Changing a helical minibinder at its interface with a DUF695 protein

The target was a DUF695 domain-containing protein from a Gemmatimonadota bacterium: MHPVYRIDVARKLVTLYWQEFPTMAHLREVVEEAIADPEFHPGMNFLWDRKPGEPNTATLEYLRDAVYYLQVLADEIGPHAWAIVAHTPGDFGKARMLESMSDHGKVTIRAFQSTGDAEEWLRNPVRYEPIVVHFPARNPSSIHPGLASG

The starting binder was a 64-residue miniprotein: SSAERSAEAFREFFAQKPGLPEEDAEEILETAMEMAEEAEDPEEAERLKEIFREVFEGWLERRR

Here is the predicted structure of the unmutated complex.
């Protein structure tokens, strides 16, 4: 009788719960149910707090498909974040793989080893800092000297 | 097949991330190798690991 998701309106958070590792179809179904819930509002974020010892049967194909789905979802419901908490090294490695597969456009995905760290990050999850630091700050004249000199 | 689909996902990931730091790429390869061991068929596991190693080595070569 346990729900597969809970909405915490005060924290703007949808937390996911699973009895067994979800198929992609099951993942989509639960997320779609959560989004259709009257308590859901755009701007809410998602937490998948996995427990130690829970099976993780994700393949590389599954992780790739999950990232694609989450990116499409962000086109529908707007920018948001997914925090994945994984307490064992093997589970964490797969969560890190998911994070690495994301382009971090409208959805930001991050892996954590503790619930506390994930919840702290979810208070303000959007970051552009690493990408901006690597781009040289140039005005259009440096890139297109004809425009600036003209 | 399942092995072919996993191999494709791995190739696609590395094709999309030419700037990935090598330390992160090594972590990803190590995780992929562990995931290959989850295959029930040991021959499939070994085939996947060989493919993943070849993809990673090719990616390294393109960066040099």
């Amino acid at each position: 009788m346990h729900p597969v998701y809970r909405i915490d309106v005060a924290r703007k958070l949808v937390t996911l719960y699973w009895q067994e590792f979800p198929t992609m179809a099951h993942l989509r179904e639960v997320v779609e149910e959560a989004i259709a819930d009257p308590e859901f509002h755009p701007g809410m974020n998602f937490l998948w707090d996995r427990k130690p010892g829970e099976p993780n049967t994700a393949t590389l194909e599954y992780l790739r498909d999950a990232v694609y789905y989450l990116q499409v979802l962000a086109d529908e419901i707007g920018p948001h974040a997914w925090a994945i908490v994984a307490h064992t090294p093997g589970d964490f490695g797969k969560a890190r793989m998911l994070e690495s597969m994301s382009d971090h456009g409208k959805v930001t995905i991050r892996a954590f080893q503790s619930t506390g760290d994930a919840e702290e990050w979810l208070r303000n999850p959007v970051r552009y800092e690493p990408i901006v630091v690597h781009f040289p700050a140039r005005n259009p004249s440096s890139i297109h000297p004809g425009l600036a000199s003209g | 097949s399942s092995a072919e689909r996993s191999a494709e996902a791995f190739r696609e990931f590395f094709a999309q991330k030419p700037g990935l730091p090598e330390e992160d790429a090594e972590e990803i390869l190590e995780t992929a190798m562990e995931m290959a061991e989850e295959a029930e068929d040991p021959e499939e596991a070994e085939r996947l690991k060989e493919i993943f190693r070849e993809v990673f080595e090719g990616w390294l070569e393109r960066r040099r």

The site centered on two helical stretches of the target, one bearing Leu60, Glu61 and Arg64, the other Gly93, Lys94, Arg96, Met97, Ser100 and Met101, with loop residues such as Thr59 alongside. The binder met it with its first two helices, the loop between them and one residue of its third helix. All structures and binding effects described here were computed, and none was measured in a laboratory. Each mutant was made from, and compared with, the current lead, initially the starting binder.

The first mutant was K17N/T31L. The binder's loop residue Lys17 had hydrogen-bonded to the backbone of target Ser100 and Ser102, while Thr31, in helix 2, had rested on target Gly93 and Met97. Computed binding went down sharply, and no reliable bound structure emerged. Asparagine may have been too short to reach the backbone, or leucine may have fitted poorly.

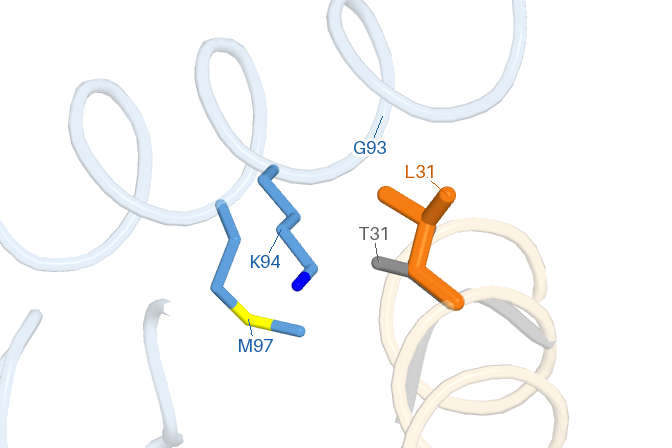
T31L laid onto the earlier pose near target Gly93, Lys94 and Met97, with the old side chain gray, the new one orange and target residues blue. Throughout, dashed lines are the polar contacts of just the one model drawn; only those that persist from model to model count as bonds in the text.

I28A/M35R altered two nonpolar residues of helix 2. Ile28 had lain against target Met97 and Ser100, and Met35 against Thr59, Leu60 and Lys94. The mutant ranked far lower and could not be placed with confidence. Alanine probably left a gap, and arginine would have brought positive charge close to the target's Lys94.

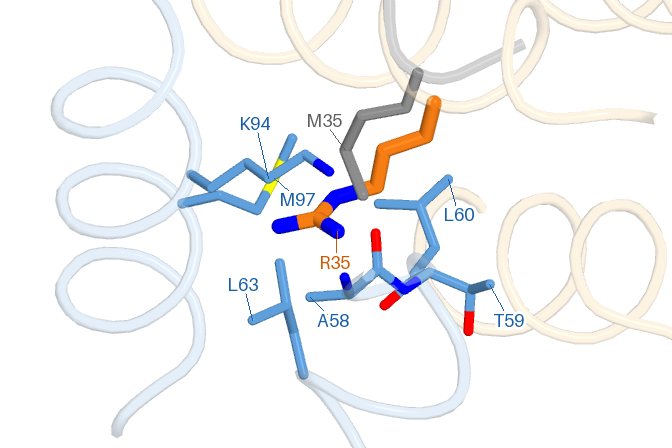
M35R overlaid on the earlier pose, among target Thr59, Leu60, Lys94 and Met97.

In A9Q/K17Q, glutamine replaced both Lys17, with its backbone hydrogen bonds, and Ala9 of helix 1, which had touched target Leu60 and Arg64. The pair was predicted to be severely damaging, leaving the binding mode uncertain. A long polar group beside Leu60 and the loss of lysine's charge were both plausible causes.

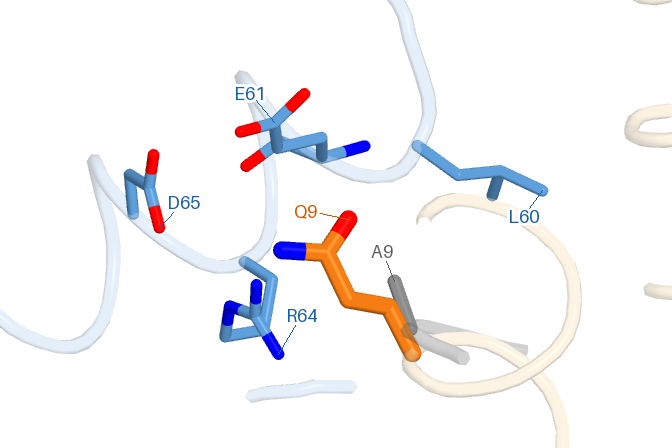
A9Q overlaid on the earlier pose, near target Leu60, Glu61 and Arg64.

E4D/S6E changed the start of helix 1, where Glu4 had no stable target contact and Ser6 only grazed target Thr59, Leu60 and Glu61. Computed binding went up, and this mutant became the current lead. Glu6 packed against Thr59 and Leu60 and hydrogen-bonded to Thr59 and to the backbone of Leu60 and Glu61, while Lys17 lost its bond to Ser102. Exposed backbone NH groups at the start of a helix welcome a carboxylate, which may have outweighed repulsion from Glu61. Asp4 made no lasting contact, although its contribution was not tested separately.

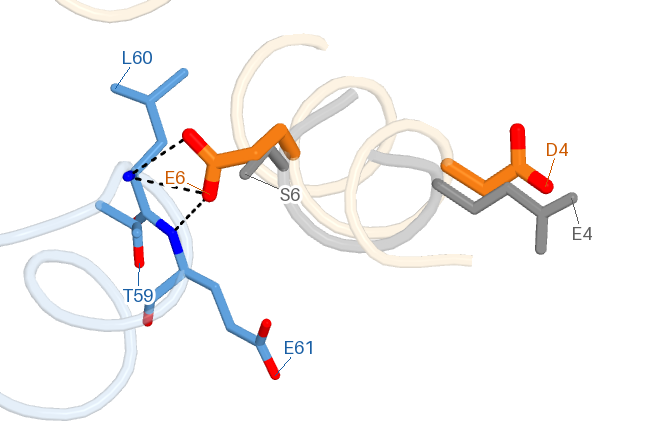
S6E and E4D, with target Thr59, Leu60 and Glu61.

E8K/E12G replaced Glu8, which had no regular partner, and Glu12, which had formed a salt bridge with target Arg64. It ranked lower. The binder shifted, and neither new residue engaged the target. Losing the bridge was a likely cost, and glycine also tends to destabilize helices.

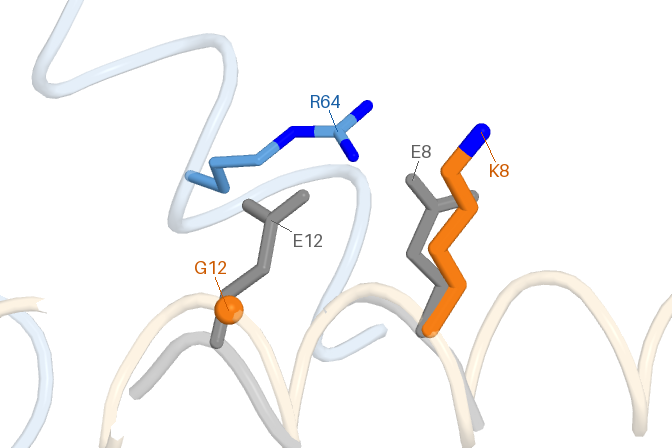
E12G and E8K, with target Arg64.

Next came K17N/M35L. In the current lead, Lys17 leaned on target Met101, and Met35 reached Thr59, Leu60, Lys94 and Met97. Computed binding fell steeply, with no dependable placement of the binder. Branched leucine might not fit where flexible methionine did, but the loop change could equally have been responsible.

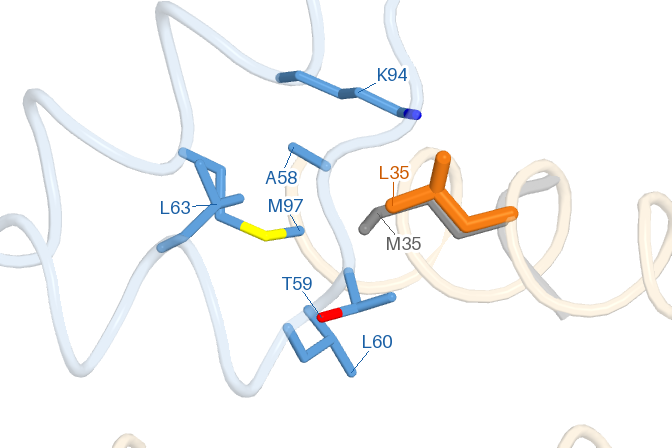
M35L overlaid on the earlier pose, among target Thr59, Leu60, Lys94 and Met97.

F13V/E27Q took away Phe13, which had covered target Ser100 and Met101, and Glu27, which had packed and paired with target Arg96. The combination was predicted to be damaging. Val13 scarcely reached Met101, and Gln27 only brushed Arg96 and Ser100. Elsewhere, Glu12 gained packing against Arg64 and Thr31 lost touch with Lys94. The smaller side chain at 13 and the missing charge at 27 were both candidate explanations.

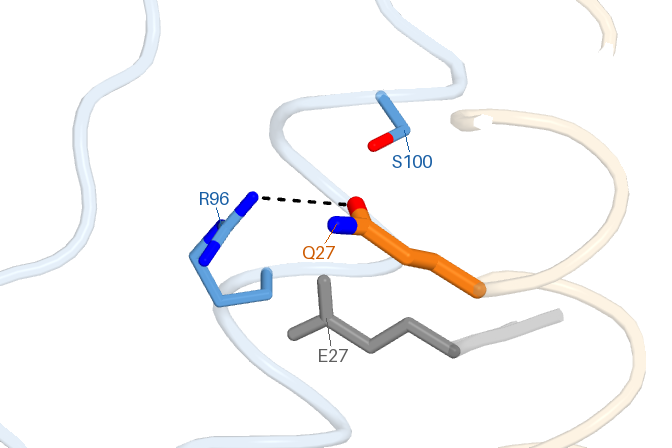
E27Q, with target Arg96 and Ser100.

E6T/M35F changed Glu6, with its hydrogen bonds around target Thr59 to Glu61, and Met35, which lay between target Leu60 and Met97. This mutant ranked far lower and yielded no trustworthy complex. Threonine lacks glutamate's reach and charge, and a rigid ring may have crowded the space methionine had filled.

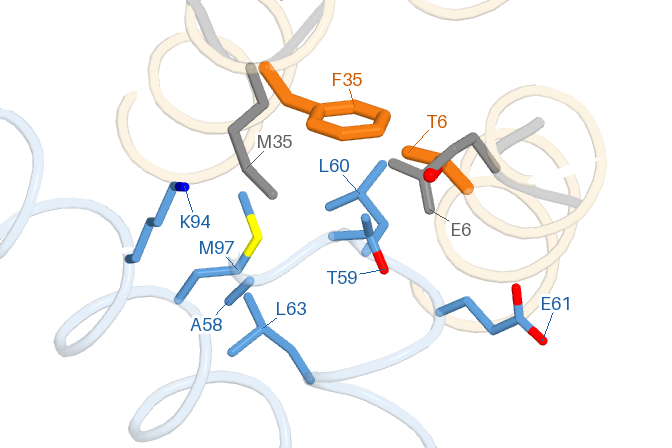
M35F and E6T overlaid on the earlier pose, near target Thr59, Leu60, Glu61 and Met97.

D24E lengthened a helix 2 side chain that had formed a salt bridge with target Arg96. The change was predicted to be advantageous and was carried into a new lead. The binder shifted, and Glu24 hydrogen-bonded to target Ser100 instead. Since the charge was unchanged, the gain probably came from extra reach or from glutamate's greater preference for helices.

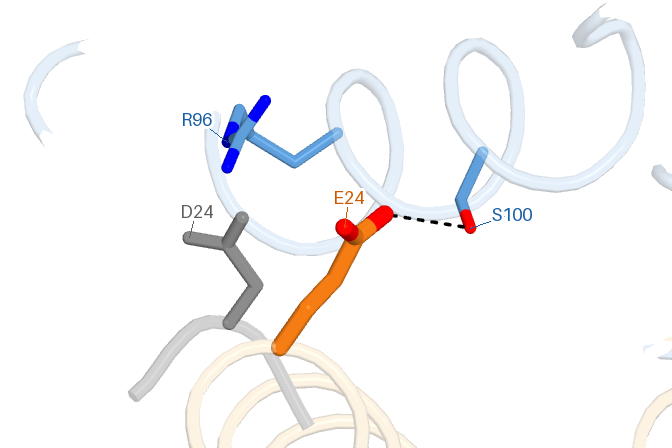
D24E, with target Arg96 and Ser100.

A9S/E24S put serine in place of Ala9, which sat on target Leu60, and Glu24, the partner of target Ser100. Computed binding dropped a long way. In a shifted pose, Ser9 still met Leu60, but Ser24 had no persistent contact. A hydroxyl probably suited the leucine surface poorly, and two serines may have weakened the helices.

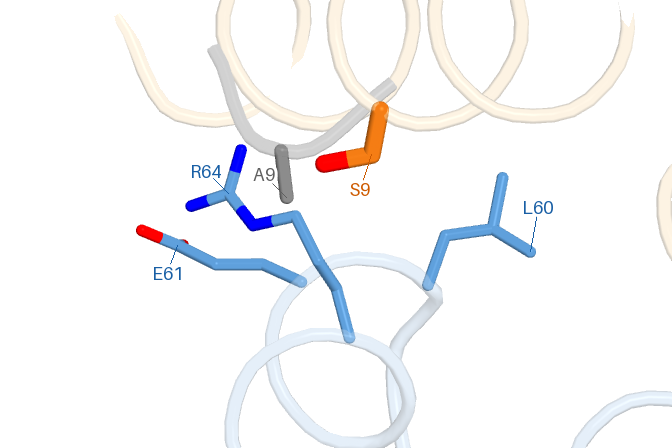
A9S, with target Leu60, Glu61 and Arg64.

R5Y replaced the helix 1 arginine that had packed against target Glu61 and formed a salt bridge with it. On its own, this change ranked far lower. The binder moved, and Tyr5 kept the packing without the bridge, suggesting that positive charge was what mattered here.

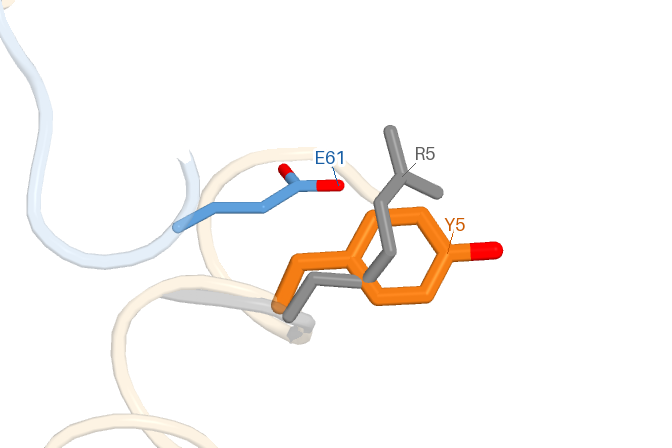
R5Y, with target Glu61.

F52L changed the helix 3 residue that had rested on target Leu60. Computed binding went down. Leu52 hardly reached Leu60, and the pose shifted, with Met35 picking up a contact to target Leu63. Leucine kept the nonpolar character but was apparently too small to stand in for the ring.

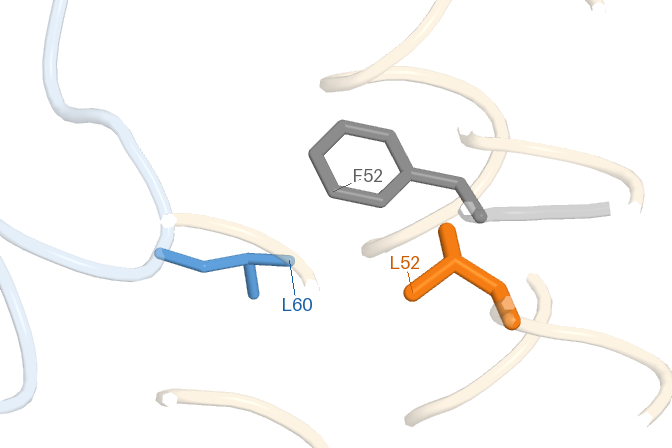
F52L, with target Leu60.

R5E/E6N changed neighbors: Arg5 had paired with target Glu61, and Glu6 had bonded to Thr59 and the backbone of Leu60 and Glu61. The result was predicted to be strongly damaging. In an altered pose, Glu5 found a salt bridge to target Arg64 but sat against the like-charged Glu61. Asn6 kept the backbone bonds and lost Thr59. As with tyrosine, removing the positive charge at position 5 was a likely cost.

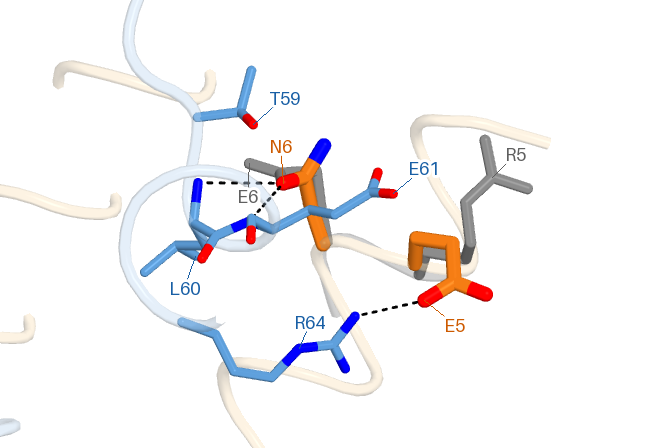
E6N and R5E, with target Thr59, Leu60, Glu61 and Arg64.

K17Q/E38I removed two charges. Lys17 had touched target Met101 and bonded to the Ser100 backbone, and Glu38, in helix 2, had paired with target Lys94. The mutant ranked far lower, with no convincing bound arrangement. Isoleucine could not preserve the salt bridge, and glutamine may have been a poor substitute for lysine, so either change could have been the cause.

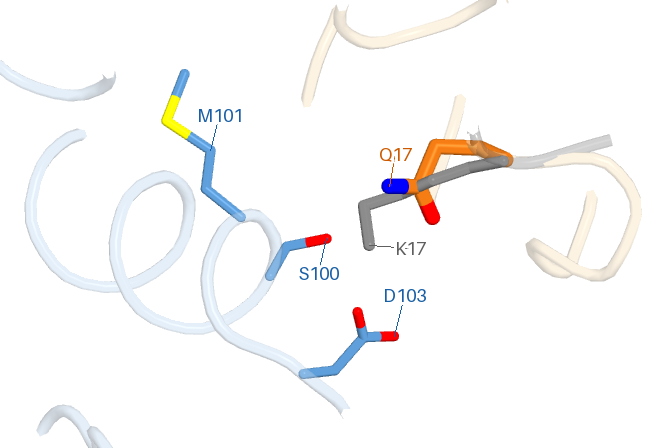
K17Q overlaid on the earlier pose, near target Ser100, Met101 and Asp103.

A9V/T31I replaced Ala9, on target Leu60, and Thr31, on target Gly93, Lys94 and Met97. Computed binding rose, and both changes joined the current lead. Val9 reached Leu60, Glu61 and Arg64, while Ile31 packed against Gly93 and Met97. As the binder shifted, Glu6 lost its hydrogen bond to Thr59 and Met35 lost contact with Met97. Modest nonpolar additions probably filled the interface better, though neither was tested alone. The earlier leucine at 31 had come with K17N, so it did not show whether branching mattered.

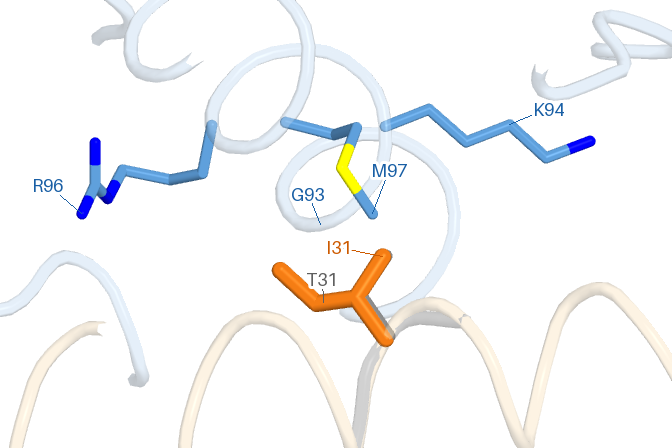
T31I, with the old binder laid onto the new pose near target Gly93, Lys94, Arg96 and Met97.

E6N/I31Q changed Glu6, still bonded to the backbone of target Leu60 and Glu61, and Ile31, on target Gly93 and Met97. It was predicted to be heavily damaging. The binder shifted, Asn6 had no stable contact and Gln31 touched only Gly93. Phe13 and Lys17 both lost their hold on Ser100. Weakening a polar anchor and a nonpolar contact together probably unsettled the wider interface.

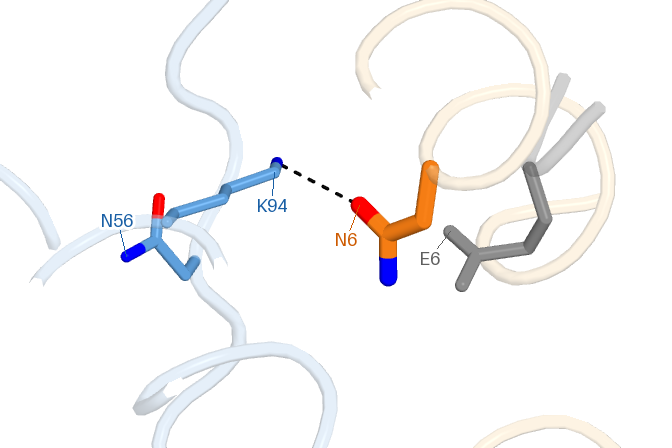
E6N, with the old binder laid onto the new pose and target Asn56 and Lys94 drawn.

E24L exchanged the glutamate that had hydrogen-bonded to target Ser100 for a nonpolar residue. The change was predicted to be tolerated, ranking about level, and the current lead was kept. Leu24 packed against target Pro130 instead. The hydrogen bond thus seemed replaceable, and what glutamate and leucine shared, greater size and helix preference than aspartate or serine, may have mattered more.

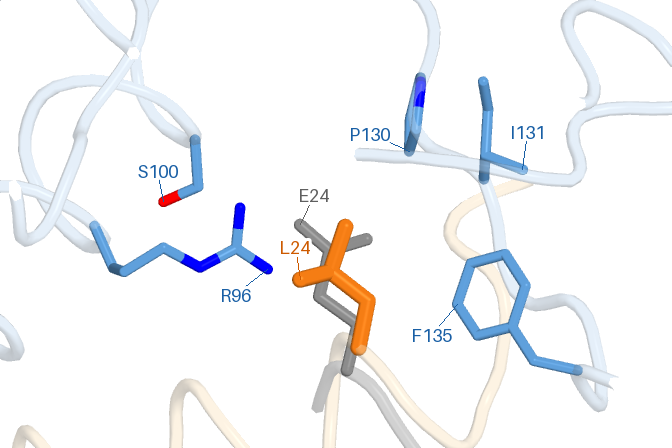
E24L, with target Arg96, Ser100 and Pro130.

E23Q/L29M changed two helix 2 residues that had no sustained contact with the target. Computed binding declined, and the binder adopted a different pose. Neither new residue engaged the target, so direct contacts did not explain the result.

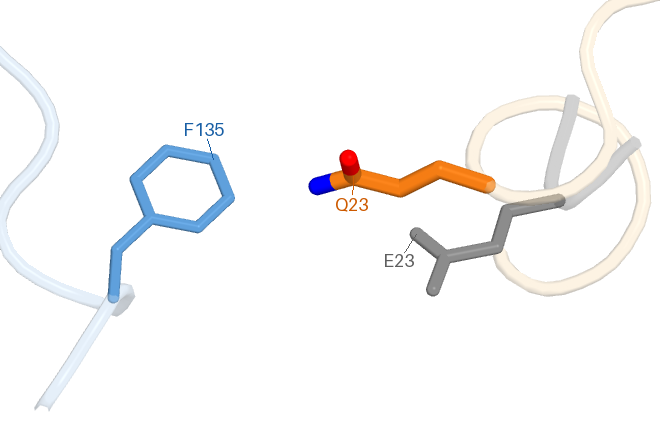
E23Q, with target Phe135.

E27T removed the glutamate that had formed a salt bridge with target Arg96. Computed binding stayed about the same, and the current lead was retained. In a shifted pose, Thr27 only skimmed Arg96 and Phe135. That bridge appeared dispensable, which pointed toward Phe13 as the likelier source of the loss in F13V/E27Q.

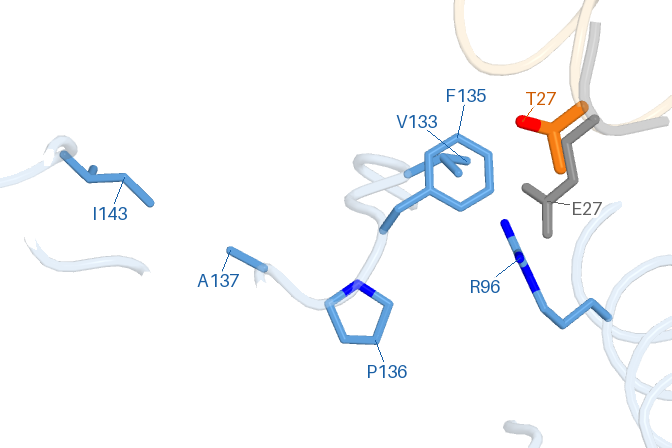
E27T, with target Arg96 and Phe135.

The best design carried E4D/S6E/A9V/D24E/T31I and ranked far higher than the start, with a confidently predicted interface: SSADREAEVFREFFAQKPGLPEEEAEEILEIAMEMAEEAEDPEEAERLKEIFREVFEGWLERRR

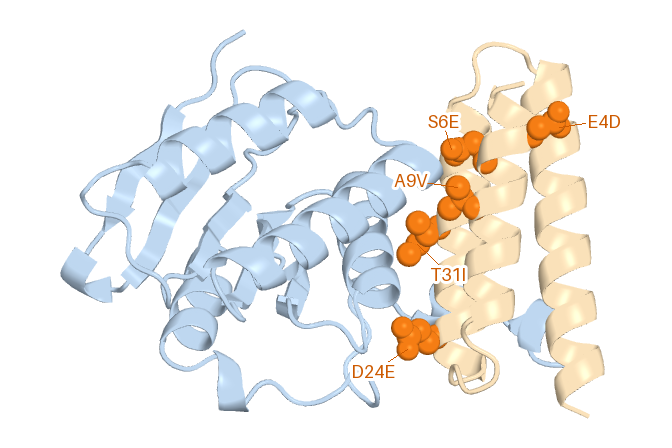
The whole final complex, with the target pale blue, the binder pale orange and the side chains that differ from the start as orange spheres.

The predictions favored a binder that covered two nonpolar patches on this target. Around target Leu60, that meant valine at binder position 9, phenylalanines at 10 and 52, and methionine at 35. Across target Gly93, Met97, Ser100 and Met101, it meant phenylalanine at 13 and isoleucines at 28 and 31. Position 10 was never varied, and of the rest only 52 was changed alone.

Around those patches, the predictions favored Arg5 opposite target Glu61 and Glu6 at the backbone of Leu60 and Glu61. They also supported keeping Glu12 for target Arg64, Glu38 for Lys94, and Lys17, which in the final model bonded to the Ser100 backbone and paired with Asp103, although that evidence came from double changes. Position 24 accepted glutamate or leucine, and position 27 did not need its charge. The changes to avoid, by these predictions, were removing the positive charge at 5, shrinking the aromatic residues, putting polar groups at 9 or 31, and replacing Lys17 or Met35, as every mutant that altered either of those two ranked far lower.